The target was a DUF465 domain-containing protein from Hyphomicrobiales.

Target sequence: MIARLNALRTRHGILEAKIDAEHSRPRPDTIRVKILKKMRLKLRDQISRYERILVGSRRQMSSQS

Starting nanobody sequence, numbered sequentially along the chain: QVQLVESGGGSVQAGGSLRLSCAASGYTFSIFPLGWFRQAPGKEREGVAALIVYGGTTYYADSVKGRFTVSLDNAKNTVYLQMNSLKPEDTALYYCAALADPDSDDDYGDLFDYWGQGTQVTVSA

The two are predicted to dock like this:
């Protein structure tokens, strides 16, 4: 789970860099930007789900101790 | 080992129609975005249409809006680009491209890590 979360964060950062790179082109491709931004949103949602699960697991482990 | 194969290109007169196909193996379109792109000689490659299946969203370049339609056949794992009212300006090599699995551990080089070979569309006046 932690390894998956870190992989998702890395991909999110790569997508941010690709969006910035496309916006820096003389004629940015609006279709490419829309796809990149939609995928970034999806990754953000997945990251948030994993972050909530990880916080919940820590609370549960703390209650057991 | 994702492979994308475009087909359906050809020559038509202005006002005609063509349907392009993008068949995938090792890839499931139902959960990934796909884009159609084109490149005419001497021009930059440009996005034509996109399908974001997990949100049901489609996007089109202004130059093709109302004339082109993207659709998915999950049973055949094939995405189509229906091109109507074709103009000479639509003449180009058309590519489909797919984004890698967002849950994958693999690093992305380009956003569209998987590209087809392209299919030629030629529209005569």
């Amino acid at each position: 789970m932690i390894a998956r979360l870190n992989a998702l964060r890395t991909r999110h950062g790569i997508l941010e860099a690709k969006i910035d790179a496309e916006h820096s082109r003389p004629r940015p491709d609006t279709i490419r930007v829309k796809i990149l931004k939609k995928m970034r949103l999806k990754l953000r949602d997945q990251i948030s789900r994993y972050e909530r699960i990880l916080v919940g697991s820590r609370r549960q482990m703390s209650s057991q101790s | 080992q994702v492979q994308l194969v475009e087909s359906g290109g050809g020559s038509v007169q202005a006002g005609g129609s063509l349907r392009l196909s993008c068949a995938a193996s090792g890839y499931t379109f139902s959960i990934f975005p796909l884009g159609w792109f084109r490149q005419a000689p001497g021009k930059e490659r440009e996005g034509v249409a996109a399908l974001i299946v997990y949100g049901g969203t489609t996007y089109y370049a202004d130059s093709v809006k109302g004339r082109f339609t993207v659709s998915l056949d999950n049973a055949k794992n094939t995405v189509y680009l229906q091109m109507n009212s074709l103009k000479p300006e639509d003449t180009a090599l058309y590519y489909c491209a797919a984004l890698a699995d967002p849950d994958s551990d693999d690093d992305y080089g380009d956003l569209f890590d998987y590209w087809g070979q392209g299919t030629q569309v030629t529209v005569s006046a």

All structures and outcomes described here were predicted by computer and assessed at the binding interface, rather than measured.

The first variant, F29S in the binder's CDR1, left the modelled interface about the same. The substitution replaced a large aromatic side chain with a small polar one. Neither the starting nanobody nor the variant could be placed reliably on the target, so there were no contacts to compare, and the starting design remained the parent sequence.

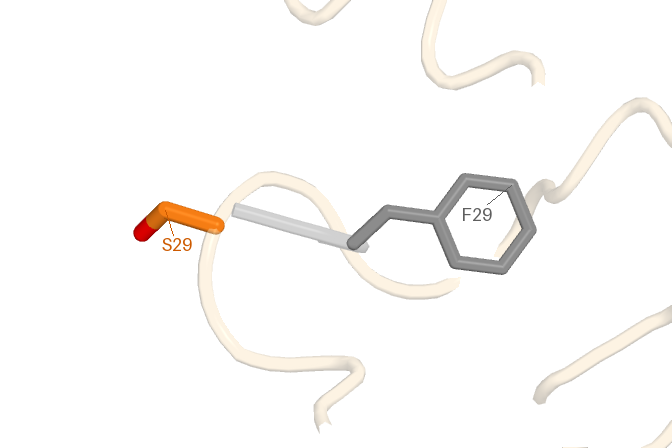
F29S, with the old binder laid onto the new pose, the old side chain in gray and the new one in orange; target residues, blue in these close-ups, are too distant to be drawn here. The close-ups each come from a single predicted structure, whose polar contacts are dashed; the text counts only contacts that most of the models share.

With F112L, in CDR3, the modelled interface was again essentially unchanged. Leucine kept the position hydrophobic while removing the ring, but the binder's placement stayed uncertain. The result therefore said little about which side chain suited the site, and the substitution was dropped.

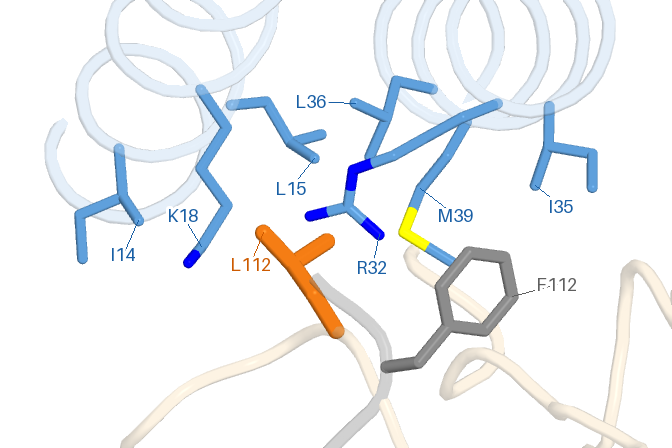
F112L, shown with target residues including L15, K18, L36 and M39.

G35E, in CDR1, also made no appreciable difference to the modelled interface. It put a long acidic side chain where glycine had none. Although the target is rich in arginine and lysine, this added negative charge did not produce a well-defined complex, and the parent sequence stayed as it was.

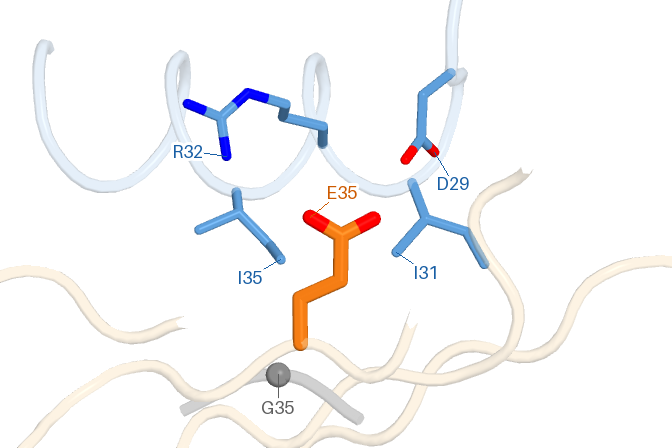
G35E, shown with target residues D29, I31, R32 and I35.

The substitution D113E, in CDR3, improved the modelled interface. With aspartate the binder had no dependable position on the target; with glutamate it settled into one, and E113 formed a salt bridge with the target's R32. The two side chains carry the same charge, but glutamate is longer by one methylene group, and that reach may have made the pairing easier to establish. D113E became part of the parent sequence.

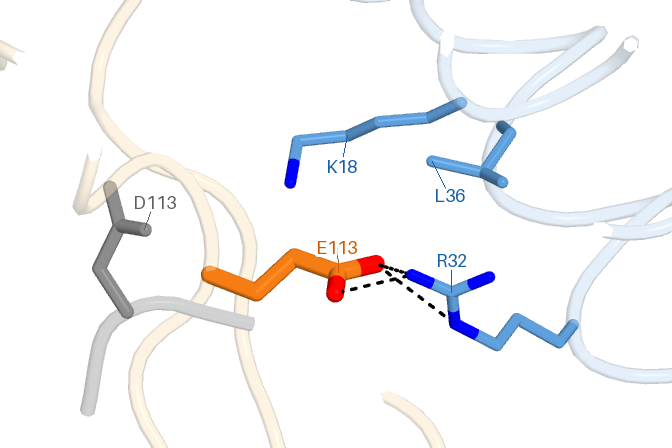
D113E, shown with target residues K18, R32 and L36.

When F32Y+I52Y+S104L was made on this new parent sequence, the modelled interface deteriorated. In the parent, F32 of CDR1 had grazed the target's M39 and K42, I52 of CDR2 had rested against the target's I35 and K38, and S104 of CDR3 had made a backbone hydrogen bond to the target's R11. The variant could no longer be positioned with confidence. A tyrosine may have been too bulky for the space I52 occupied, but with three simultaneous substitutions the loss could not be assigned to any one. None was kept.

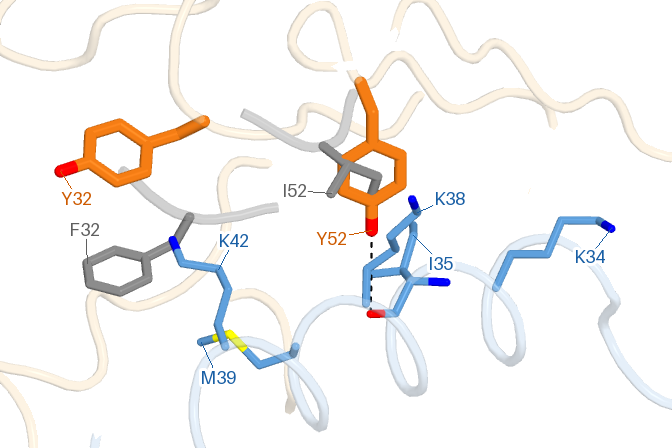
I52Y and F32Y, shown with target residues K34, I35, K38, M39 and K42.

Y54K, in CDR2, likewise caused the modelled interface to deteriorate. Y54 had made no consistent contact with the target, yet the lysine variant lost its defined placement, so the contacts did not explain the result. One possibility was repulsion between the added positive charge and nearby basic target residues such as K42. Tyrosine was retained.

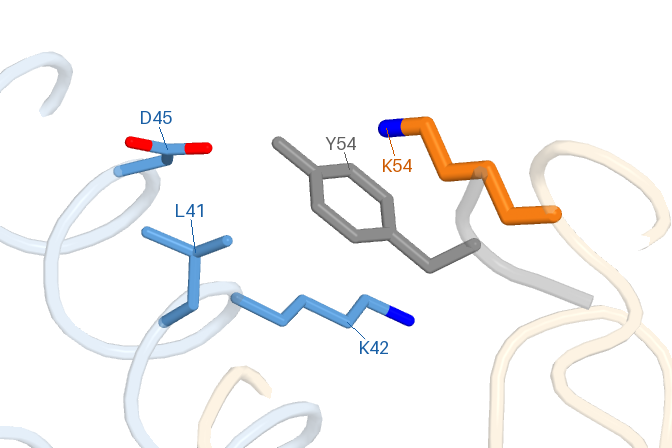
Y54K, with the variant laid onto the earlier design's pose and shown with target residues L41, K42 and D45.

The modelled interface deteriorated with E113Q as well. Glutamine is close to glutamate in size and shape but is neutral, so it could not reproduce the salt bridge to the target's R32, and the predicted arrangement of the two proteins became unreliable. Read alongside D113E, this suggested that length alone was insufficient and that the negative charge mattered. E113 stayed in the parent sequence.

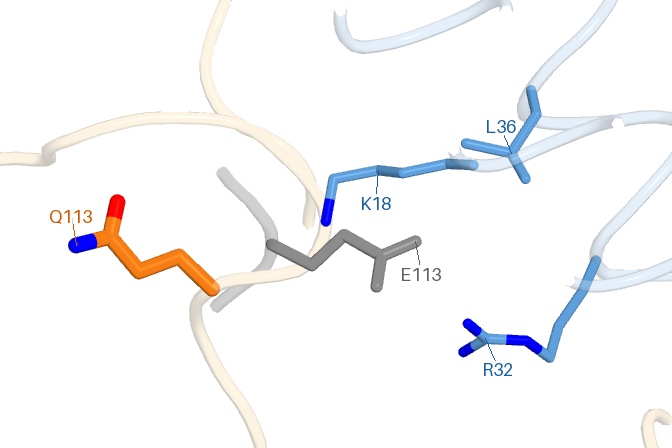
E113Q, shown with target residues K18, R32 and L36.

Y59R, in CDR2, brought a large deterioration of the modelled interface. The tyrosine had lain against the target's K34 and K38, and with arginine no reliable complex emerged. Lysine has a long hydrocarbon stem beneath its charged tip, which makes a good partner for an aromatic ring. Arginine probably gave up that fit while also bringing positive charge close to both lysines. The variant was discarded.

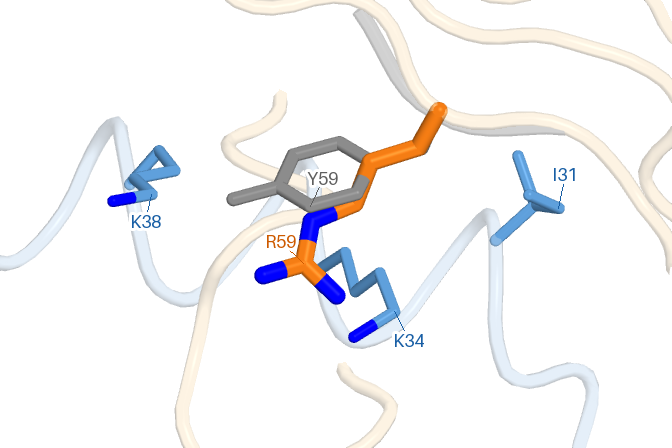
Y59R, with the variant laid onto the earlier design's pose and shown with target residues I31, K34 and K38.

After P102E, in CDR3, the modelled interface deteriorated. P102 had sat against the target's M39 and L43 and made a backbone hydrogen bond to the target's R11, whereas the glutamate variant had no trustworthy placement. Proline both restricts a loop's backbone and presents a compact nonpolar surface. A flexible, charged replacement could have disturbed either role, and proline was kept.

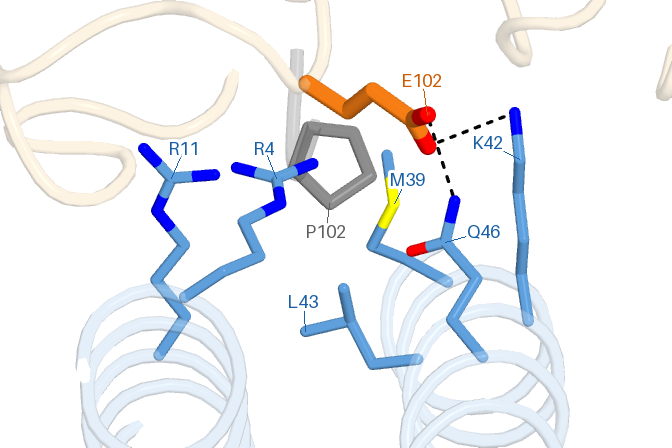
P102E, shown with target residues including R11, M39, K42 and L43.

The CDR3 variant L99Q+D103N+S104T made the modelled interface deteriorate sharply. L99 had nestled against the target's I35, L36 and M39. D103 had formed a salt bridge and a backbone hydrogen bond with the target's R4, and S104 a backbone hydrogen bond with its R11. With the substitutions, the binder's position was no longer resolved. Putting a polar amide against a hydrophobic patch and neutralizing a paired charge were both plausible costs, though this variant could not separate them from each other or from the change at 104. It was not carried forward.

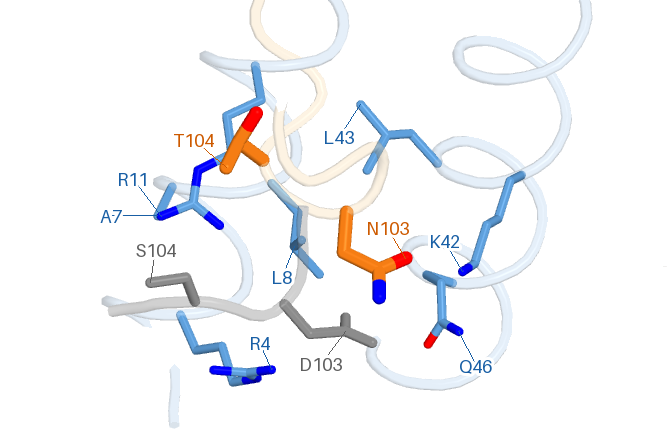
D103N and S104T, with the variant laid onto the earlier design's pose and shown with target residues including R4, A7, L8 and R11.

With Y59L the modelled interface deteriorated, though less than it had with Y59R. The tyrosine's contacts with the target's K34 and K38 again gave way to an uncertain complex. Because leucine is uncharged, repulsion could not be the whole explanation at this position. The broad, flat ring of tyrosine seemed to suit the lysine stems better than a branched aliphatic group, and Y59 remained.

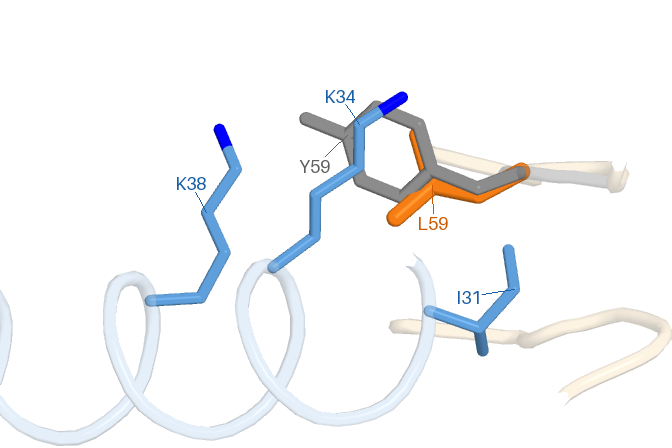
Y59L, shown with target residues I31, K34 and K38.

D101W, in CDR3, improved the modelled interface greatly. The aspartate had only brushed the target's R11, while the tryptophan lay against R11, I14 and L15. An indole ring can cover hydrophobic side chains and also lie along an arginine, which probably suited this mixed surface better than a small carboxylate did.

Contacts shifted elsewhere too. The binder's Y108 came against the target's T10, and the target's K18 gained a salt bridge from D110 and a close contact from L111. Meanwhile the binder's F37 lost its contacts with the target's R32 and I35, and P102 left the target's M39. The benefit thus appeared to involve a resettling of CDR3 as well as the ring itself. W101 joined E113 in the parent sequence.

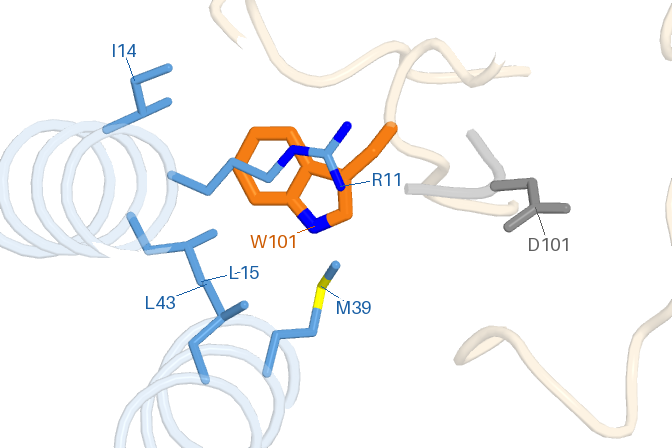
D101W, with the old binder laid onto the new pose and shown with target residues including R11, I14 and L15.

Against this parent sequence, the modelled interface deteriorated with D107G+D110S+E113D, all in CDR3. D107 had made a backbone hydrogen bond to the target's R11, but glycine only skimmed A7 and R11. S110 had no lasting contact to replace the salt bridge from D110 to the target's K18, and the binder's L99 lost contact with the target's I35. D113 still paired with the target's R32, showing that the shorter acid could reach it in this setting. The lost interactions offered a likely explanation, although no substitution was isolated, and all three were rejected.

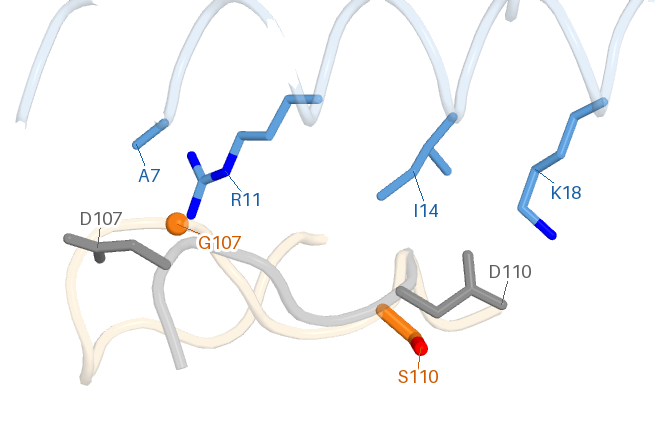
D107G and D110S, shown with target residues A7, R11, I14 and K18.

F29S, tried again on the current parent sequence, produced no real change in the modelled interface. This time the complex was defined well enough to interpret, and neither phenylalanine nor serine touched the target consistently. The position seemed to lie outside the binding surface, and F29 was left in place.

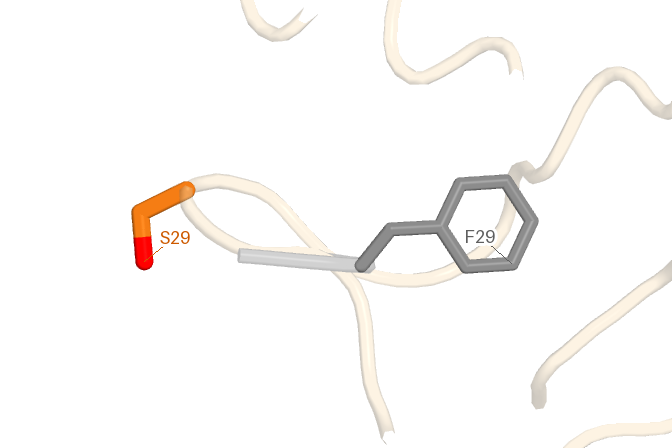
F29S, with the old binder laid onto the new pose and no target residue close enough to be drawn.

The modelled interface held roughly steady with D107M. Methionine preserved the backbone hydrogen bond to the target's R11 and added contact with A7 and R11, without a net gain. A bond made through the backbone can survive a change of side chain, and the acidic group here appeared dispensable. Glycine's loss of that bond in the earlier variant might have reflected its flexibility or the accompanying substitutions. The parent sequence kept D107.

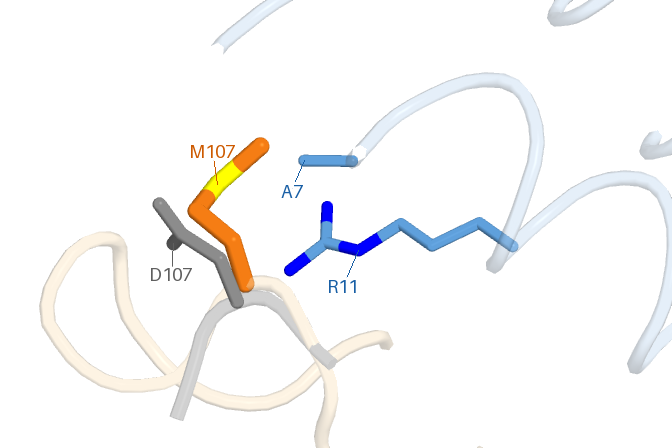
D107M, shown with target residues A7 and R11.

G35V+Y54F+Y59E led to a deterioration of the modelled interface. The binder's G35 had lightly touched the target's I35, and valine extended this faint contact to I31. F54 lay against the target's K42, as Y54 now did in the parent. E59 maintained contact with the target's K34 and K38 and added salt bridges to both, but the binder's L99 came away from the target's I35.

New salt bridges were therefore no guarantee of improvement, perhaps because exposed charges already interact well with water. Loss of the ring at 59 or crowding at 35 could have contributed, but their effects were not separable. The parent sequence was unchanged.

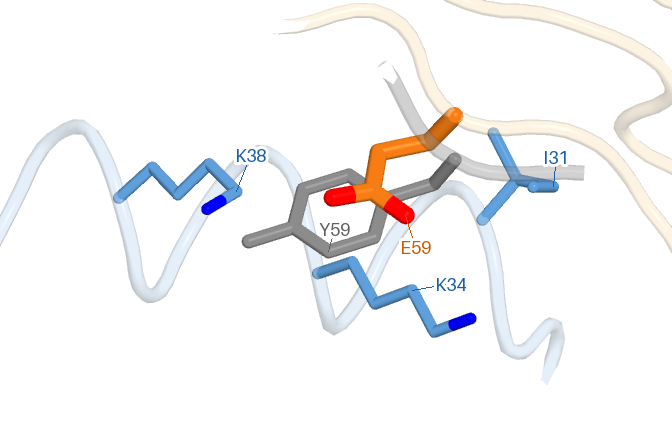
Y59E, shown with target residues I31, K34 and K38.

With F29S+Y54W+G55S, the modelled interface improved. Where Y54 had contacted only the target's K42, W54 spread across K38, M39 and K42. Beside it in CDR2, S55 just reached K38, whereas glycine had made no stable contact, and position 29 still stayed clear of the target. The larger ring, covering a methionine and the flanking lysine stems, was a plausible source of the gain, especially as F29S alone had been neutral. Its contribution could not be separated from that of G55S, however. All three substitutions entered the parent sequence.

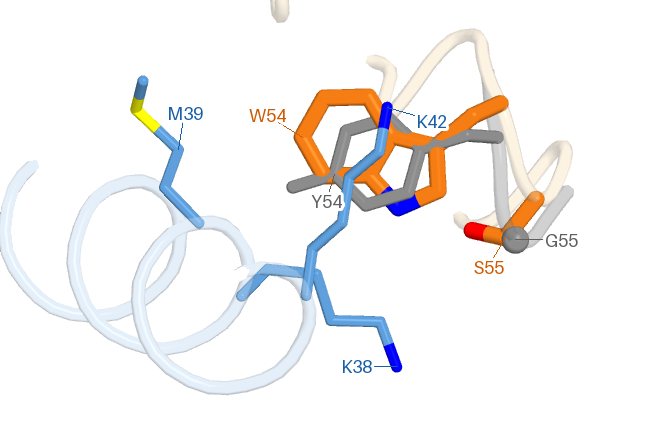
Y54W and G55S, shown with target residues K38, M39 and K42.

G35D caused the modelled interface to deteriorate markedly. Glycine had made only slight contact with the target's I35, while aspartate pressed against it and formed a salt bridge with the target's R32. At the same time, the binder's L99 lost its contact with I35, and D107 lost its backbone hydrogen bond to the target's R11. The earlier variant containing G35V had also lost that L99 contact, so a side chain here may have kept the hydrophobic surfaces from closing together. G35E had been neutral, but in a binder with no defined complex to disrupt. Glycine was retained.

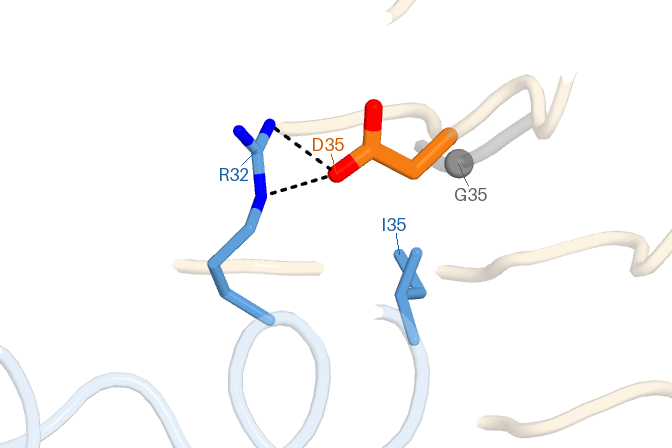
G35D, shown with target residues R32 and I35.

The best design overall carried F29S+Y54W+G55S+D101W+D113E. Its modelled interface was greatly improved over that of the starting nanobody, although the predicted complex was only moderately certain.

Final sequence: QVQLVESGGGSVQAGGSLRLSCAASGYTSSIFPLGWFRQAPGKEREGVAALIVWSGTTYYADSVKGRFTVSLDNAKNTVYLQMNSLKPEDTALYYCAALAWPDSDDDYGDLFEYWGQGTQVTVSA

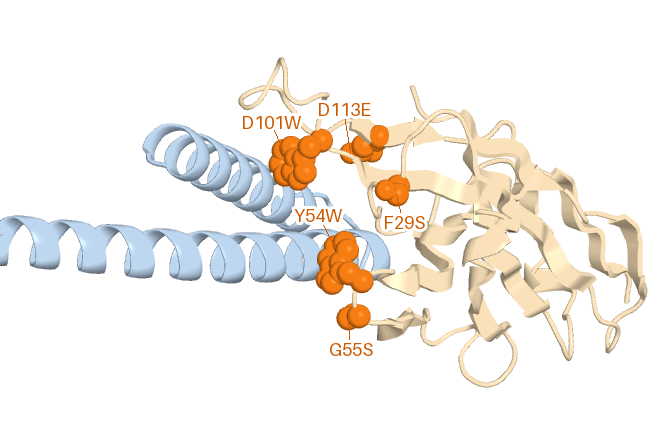
The whole final complex, with the target in pale blue, the binder in pale orange and the side chains that differ from the start as orange spheres.

Taken together, the predictions favored a binder that covered the nonpolar parts of this basic, helical target with hydrophobic and aromatic side chains. The binder's P33, A50, I52 and L99 gathered around the target's I35, while P33, L99 and L111 met its M39. Large rings suited the surfaces where hydrophobic residues and long basic side chains lay exposed: W101 on the target's R11, I14 and L15, W54 on its K38, M39 and K42, and Y59 on its K34. Of these, W101 gave the clearest individual gain. The binder's Y108 extended the coverage to the target's N6, A7 and T10.

Acidic side chains were favored at particular sites, with the binder's E113 pairing with the target's R32, D110 with K18, and framework residue E44 with R25. Only the charge at 113 was tested on its own. Backbone hydrogen bonds linked the binder's G47 to the target's D29 and position 107 to its R11, the latter with either aspartate or methionine.

The predictions argued against positive charge at binder positions 54 and 59, replacing the ring at 59, neutralizing E113, exchanging P102 for an acid, and filling the space left by G35. They also cautioned against adding a salt bridge at the expense of hydrophobic contact, since every variant in which L99 was seen to leave the target's I35 had a poorer modelled interface.